The starting design is a 66-residue minibinder that lays two helices against a bacterial TNase-like domain-containing protein.

Target sequence: MFDTIRGSVSSVIDGDTFDMNISHVGNHNRYKYNSIERVRLADIDKPELNTISGQRSKLLLQLKLLSKEVRCLIQARDEYGRVVAKVHILN

Starting sequence: QQQQEEDDEDEEEEQARRRNARNRLFKERMERMMRELDRALASGGEGGAEAALARMERAVRDYRAQ

Backbone model:
């Protein structure tokens, strides 16, 4: 059973990572969540940010998430404390 | 009292339309700049690609500050 969280995107860090403001957490979640969480997209491998391709990937994610609310199905927290999740854009 | 509530709802709807229009225009501007970046990359001009990226990063920063 995966945890769920929902909220608005506050900033995009790179092509597979963004911060979100949490507005709702699931009722039976295993983890506790802060008011802001850093989310890493599960099963996605994007170029490093210090390359032009990586910067392009970041900009694409920014456009995709612009002014969107998202719902995340949390697979785990990683060794950096990020939330590794599958992300669904809500309208 | 009912007229005030209707006026408040109309204002909220208008604000939403303005936000959506602003977001749409920003996305269109960014998509144009993305095509400029891709053209610069195709021509082999690293300076052009870096300049396009800087313009796009600045545009995102400015948009978020509004």
């Amino acid at each position: 059973m995966f945890d769920t969280i929902r909220g608005s995107v506050s900033s995009v860090i790179d092509g597979d990572t963004f911060d979100m403001n949490i507005s709702h957490v699931g009722n039976h979640n295993r983890y506790k969540y802060n008011s802001i969480e850093r989310v890493r997209l599960a099963d996605i491998d994007k170029p490093e940010l210090n390359t032009i391709s990586g910067q392009r990937s970041k900009l694409l994610l920014q456009l995709k998430l612009l002014s969107k609310e998202v719902r995340c199905l949390i697979q785990a927290r990683d060794e950096y404390g990020r939330v590794v999740a599958k992300v669904h854009i809500l309208n | 009292q009912q007229q005030q509530e209707e006026d408040d709802e109309d204002e909220e709807e208008e604000q939403a339309r303005r936000r959506n229009a602003r977001n749409r225009l920003f996305k269109e501007r960014m998509e144009r700049m993305m095509r400029e970046l891709d053209r610069a990359l195709a021509s082999g001009g690293e300076g052009g690609a870096e300049a396009a990226l800087a313009r796009m990063e600045r545009a995102v920063r400015d948009y978020r500050a509004q």

All structures and binding effects described here are computed rather than measured.

From the binder's first helix, F26, M30, M34, L37 and L41 cover a largely helical stretch of the target comprising I52, R56, L60, L63 and the loop residue L66. Binder D38 forms a salt bridge with target R56. From the second helix, A49, L53, M56 and Y63 meet target I52, Q55, L59 and L66, while binder R64 hydrogen-bonds to the backbone of target S10. Each mutant is made from, and compared with, the best design so far, called the reference.

## Mutant 1: M56F

Binder M56 rests against target L59. The M56F variant is predicted to bind worse, and its placement is uncertain. A rigid ring may need more room than this position offers.

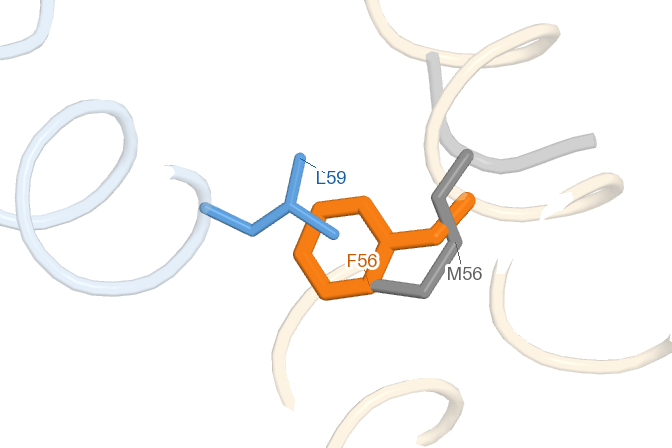
M56F beside target L59, with the old side chain gray, the new one orange and the target's residues blue. Dashes in these pictures mark polar contacts in a single prediction; a bond that most other predictions lack is treated as absent in the text.

## Mutant 2: D38F and E57L

Binder D38 pairs with target R56, and E57 grazes target Q55. This variant's predicted affinity sinks far below the reference. No reliable complex emerges. Loss of the salt bridge is a plausible cause, though E57L may contribute.

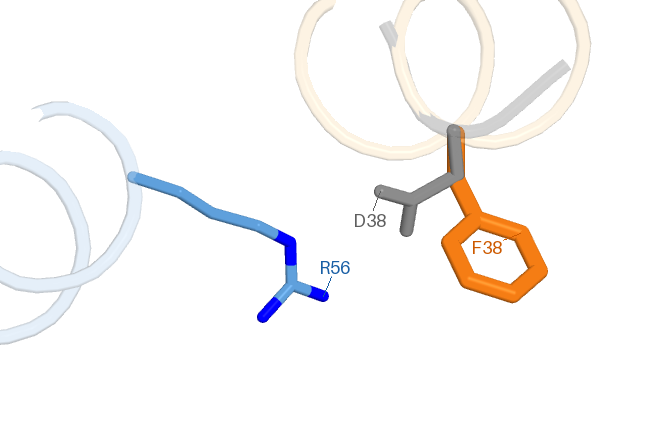
D38F near target R56, with the variant laid onto the earlier design's pose.

## Mutant 3: L53Y

Binder L53 nestles against target I52 and Q55. With L53Y in place, modelled binding falls sharply. The binder finds no dependable position, perhaps because tyrosine is too long and polar for the leucine's niche.

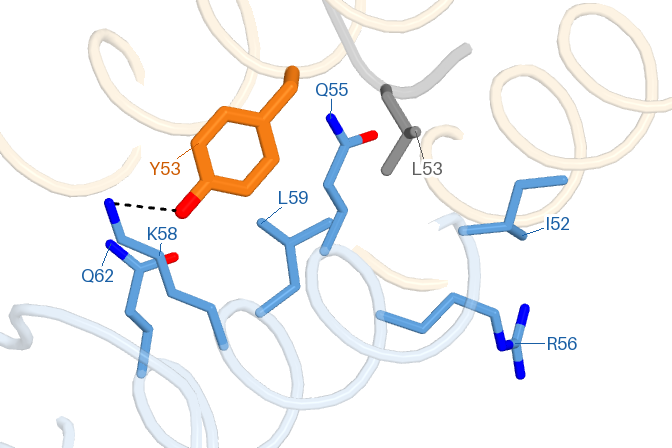
L53Y among target I52, Q55, R56, K58, L59 and Q62.

## Mutant 4: L37E and L53G

Binder L37 lies along target R56, and L53 against target I52 and Q55. The double mutant is expected to bind far less avidly than the reference. Its contacts are unresolved, but removing a leucine from each helix probably costs nonpolar packing.

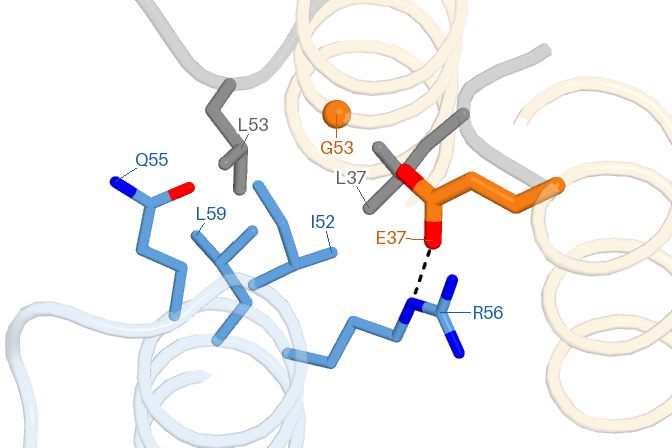
L53G and L37E with target I52, Q55, R56 and L59.

## Mutant 5: E57R and Y63F

On the second helix, E57 brushes target Q55 and Y63 leans on target L66. For this variant, the computed interface is stronger, and it becomes the reference.

Binder R57 hydrogen-bonds to Q55, and F63 keeps the L66 contact. Binder E50 gains contact with target I52, while R64 loses its backbone bond. Arginine's reach may help, as may a less polar ring beside leucine, but their effects cannot be separated.

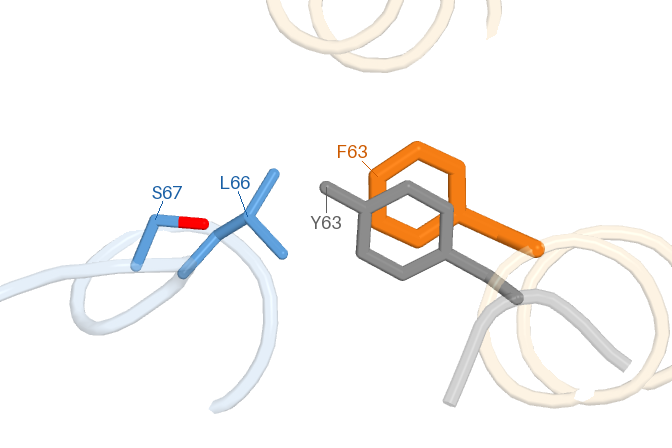
Y63F beside target L66 and S67.

## Mutant 6: E31S and M34Y

On the first helix, E31 skims target L63 and M34 spans target R56 and L60. The variant's predicted affinity drops far below the reference. Its binding geometry is unclear. Tyrosine may fit poorly where methionine can bend, although E31S could share responsibility.

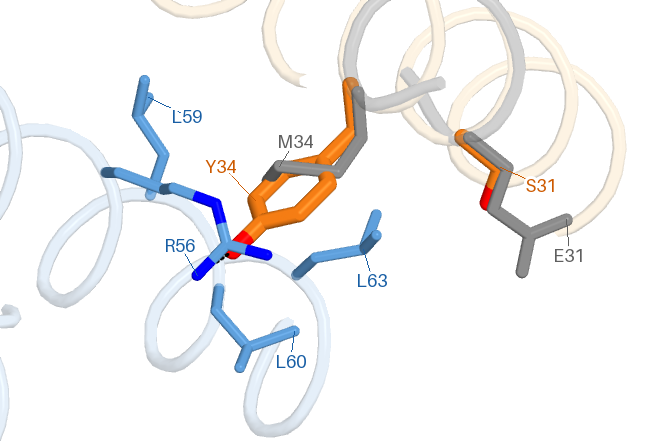
M34Y and E31S with target R56, L59, L60 and L63.

## Mutant 7: F26L and R57K

Binder F26 covers target L66, and R57 bonds to target Q55. With both mutations in place, predicted binding falls.

Binder K57 keeps the hydrogen bond and lies against target Q55 and L59, and binder M30 also reaches L59. The smaller L26, however, scarcely meets L66. That loss may outweigh the gains, or lysine may be a poorer partner than arginine.

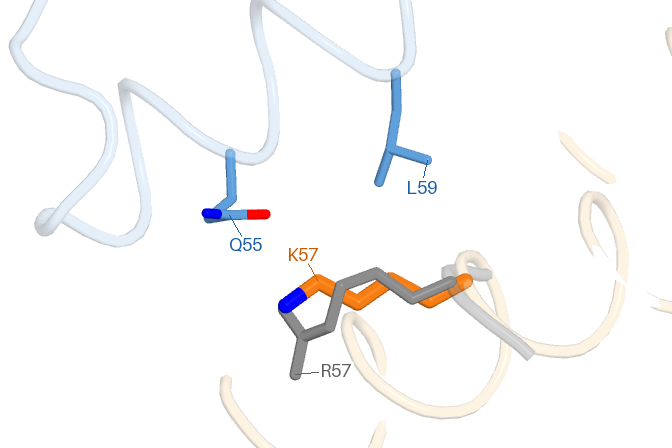
R57K beside target Q55 and L59.

## Mutant 8: M30L and L37M

Binder M30 contacts target L63, and L37 contacts target R56. The binder with this exchange is expected to bind much less avidly than the reference. It cannot be placed reliably. Both positions stay nonpolar, suggesting that shape matters at one or both.

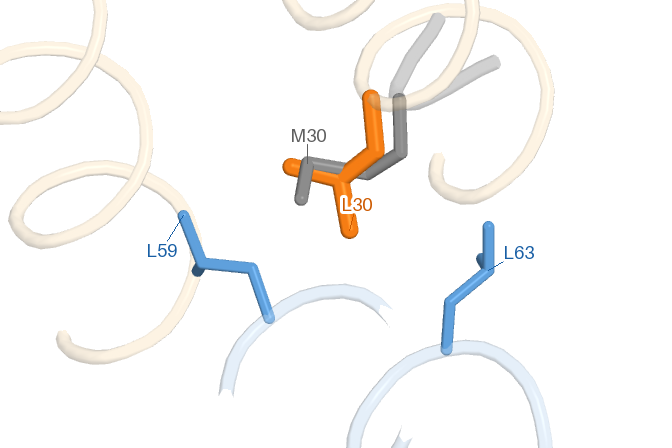
M30L beside target L59 and L63.

## Mutant 9: L37Q and L41F

Binder L37 and L41, a helical turn apart, touch target R56 and I52 respectively. For this variant, the modelled interface is far weaker. No clear arrangement emerges. Added polarity at 37, added bulk at 41, or both may disturb the packing.

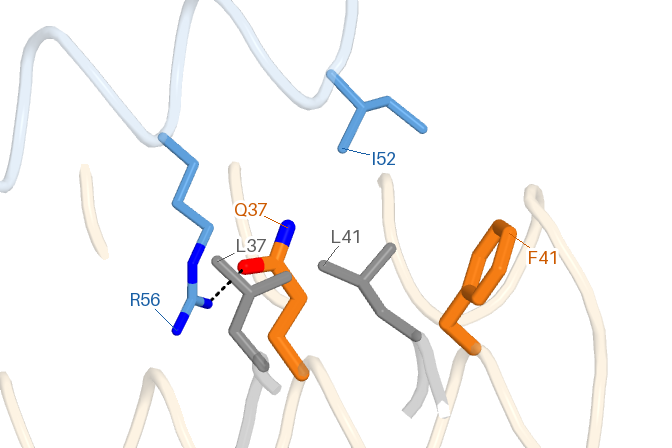
L37Q and L41F with target I52 and R56.

## Mutant 10: K27L

In the reference, K27 on the first helix lies against target L63. The K27L variant's predicted affinity stays about level with the reference. Leucine touches both target L63 and L66, but the wider contact brings no evident benefit, and lysine is retained.

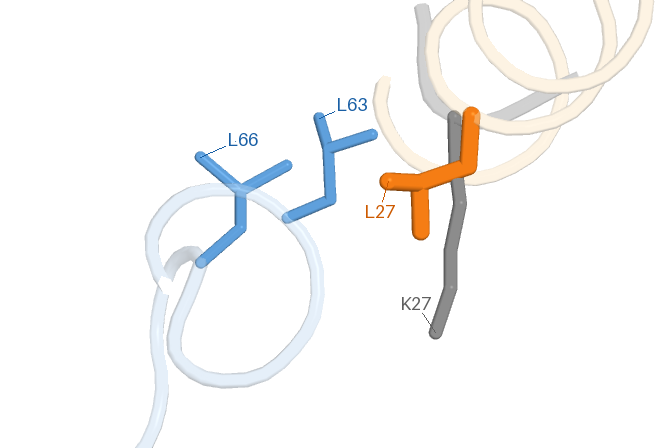
K27L beside target L63 and L66.

## Mutant 11: M56G

Binder M56 still rests on target L59. With M56G in place, computed binding rises, and this mutant becomes the reference.

Glycine hardly reaches L59, but binder F26, M30 and V60 gain contacts with target L63, L59 and Q62 respectively. Binder N23 loses a hydrogen bond to target S67, and E50 leaves target I52. Although glycine usually destabilizes helices, removing bulk here may let the neighbours settle closer, which would also fit the setback with M56F.

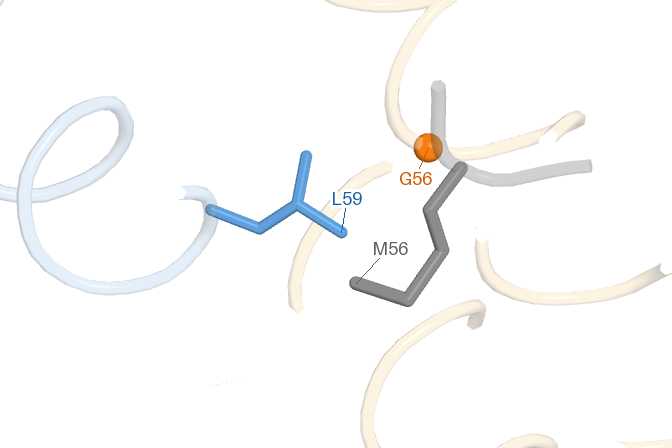
M56G beside target L59.

## Mutant 12: K27L alongside G56

Binder K27, still against target L63, again becomes leucine, now in a design carrying G56. This binder is expected to bind far less avidly than the reference.

Leucine touches L63 alone, as lysine does, so the contacts do not explain the drop. The contrast with mutant 10 suggests that a mutation's effect depends on the sequence around it.

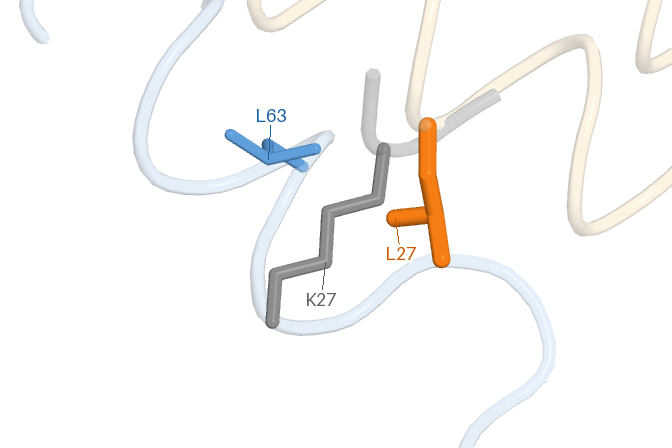
K27L beside target L63.

## Mutant 13: M30H and R64V

Binder M30 bridges target L59 and L63, and in this reference R64 again bonds to the backbone of target S10. The variant is predicted to bind far worse, with no trustworthy placement. Histidine is probably too polar for the leucine patch, and valine's side chain cannot hydrogen-bond. Either could be responsible.

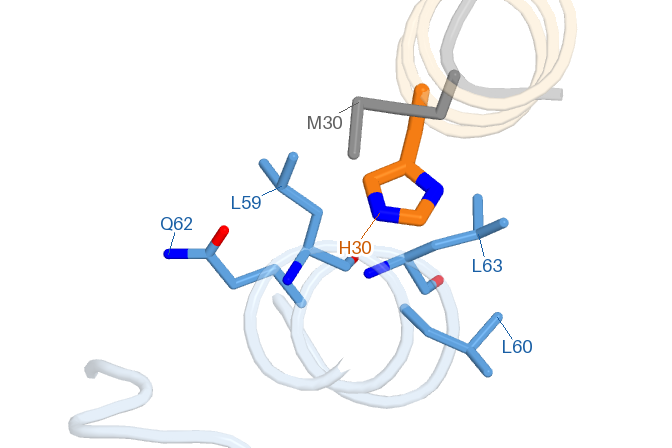
M30H with target L59, L60, Q62 and L63, the variant laid onto the earlier design's pose.

## Mutant 14: L37E and A49L

Binder L37 flanks target R56, while A49 sits against target I52. The variant's computed affinity sinks far below the reference. Its contacts are uncertain. Glutamate might pair with arginine, yet leucine's nonpolar contact may matter more, and a larger residue at 49 may also crowd I52.

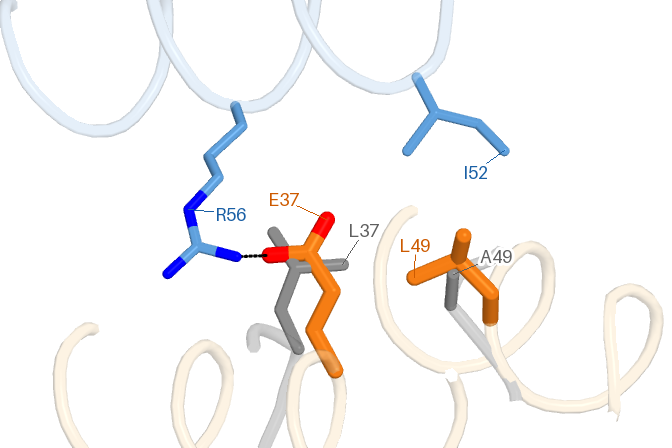
L37E and A49L with target I52 and R56.

## Mutant 15: V60L

V60, on the binder's second helix, touches target Q62. With V60L in place, predicted binding falls.

Leucine keeps that contact, and binder M34 and E50 gain target L59 and I52 respectively. However, binder K27, F63 and R64 lose their respective contacts with target L63, S67 and S10. The longer side chain may tilt the binder away from that end of the site.

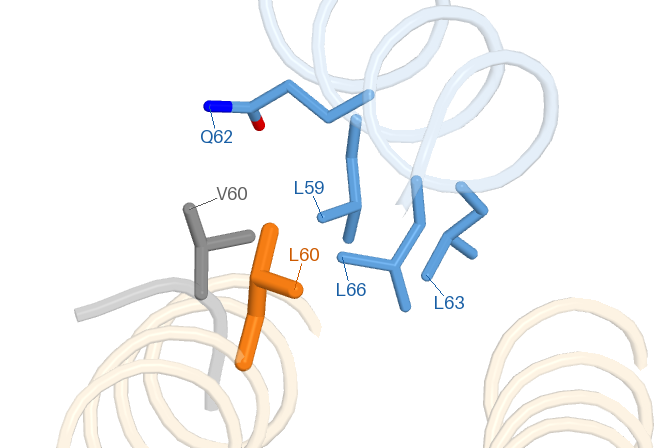
V60L among target L59, Q62, L63 and L66.

## Mutant 16: E5P and M33E

Neither E5 nor M33, both on the first helix, touches the target consistently. The binder with both mutations is expected to bind more avidly than the reference, and replaces it.

The new residues also make no lasting contact, although binder M34 gains target L59. An indirect effect on the helix is possible, but the contacts do not reveal which mutation matters.

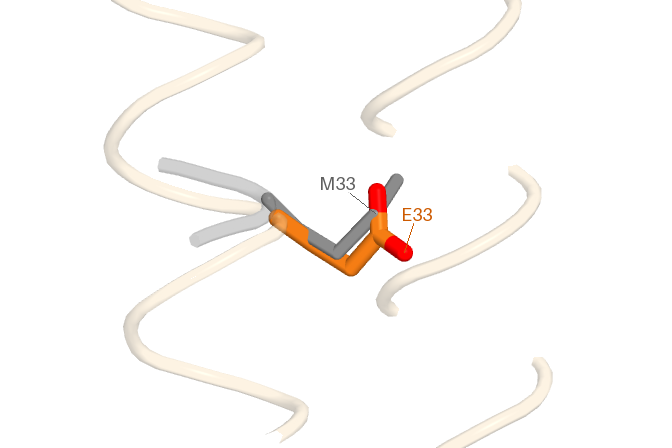
M33E, with no target residue close enough to be drawn.

## Mutant 17: R57F and F63M

Binder R57 now only grazes target Q55 and L59, while F63 rests on target L66 and S67. For this variant, the modelled interface is weaker.

Binder F57 spreads across target Q55, K58, L59 and Q62, whereas M63 keeps only L66. Losing the ring at 63 or the charge at 57 may cost more than the new packing returns.

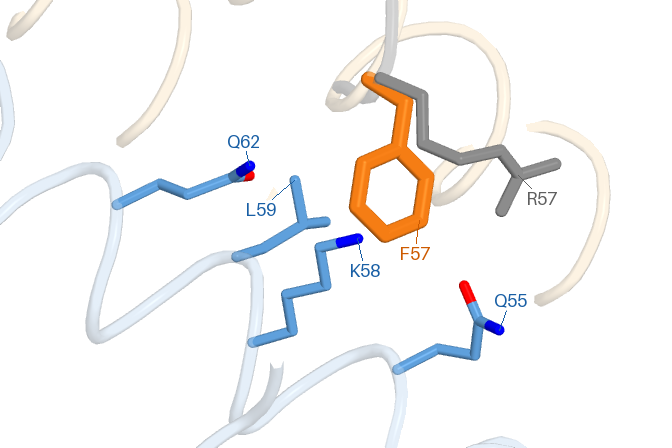
R57F with target Q55, K58, L59 and Q62.

## What the target asks of a binder

The best design is mutant 16, which carries E5P, M33E, M56G, E57R and Y63F. It is predicted to bind far better than the starting design, and its interface is modelled with confidence.

Final sequence: QQQQPEDDEDEEEEQARRRNARNRLFKERMEREMRELDRALASGGEGGAEAALARGRRAVRDFRAQ

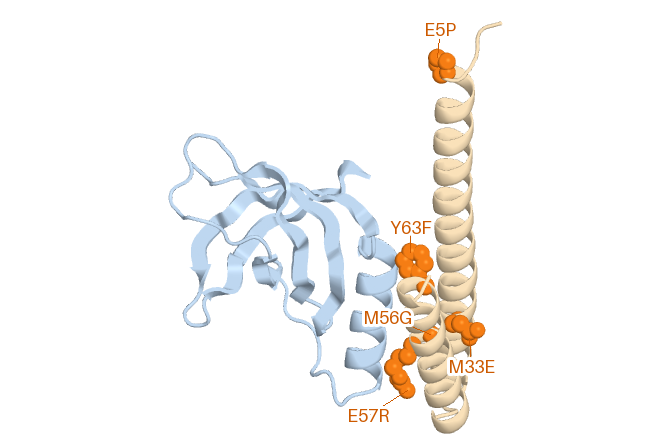
The final complex, with the target pale blue, the binder pale orange and side chains that differ from the start as orange spheres.

The predictions favor a closely fitted nonpolar surface along the target's helix. Binder M30 and M34 supply flexible cover for target L59, L60 and L63, supported by binder F26 and K27. Leucines at binder positions 41 and 53 meet target I52, while binder L37 and D38 offer target R56 both packing and an opposite charge. At the other end, binder F63 sets a ring against target L66 and S67, and binder R64 bonds to the target backbone. Many of these positions change only in pairs, so their individual preferences remain tentative.

The predictions also favor little bulk where the second helix passes target L59 and Q62, with glycine at binder position 56 and valine at 60. They argue against tyrosine at 53, phenylalanine at 56 and, once G56 is present, leucine at 27. Less directly, they discourage polar replacements at 30 and 37 and loss of the salt bridge. On this surface, the fit of both helices together appears to count for more than added contact at any one residue.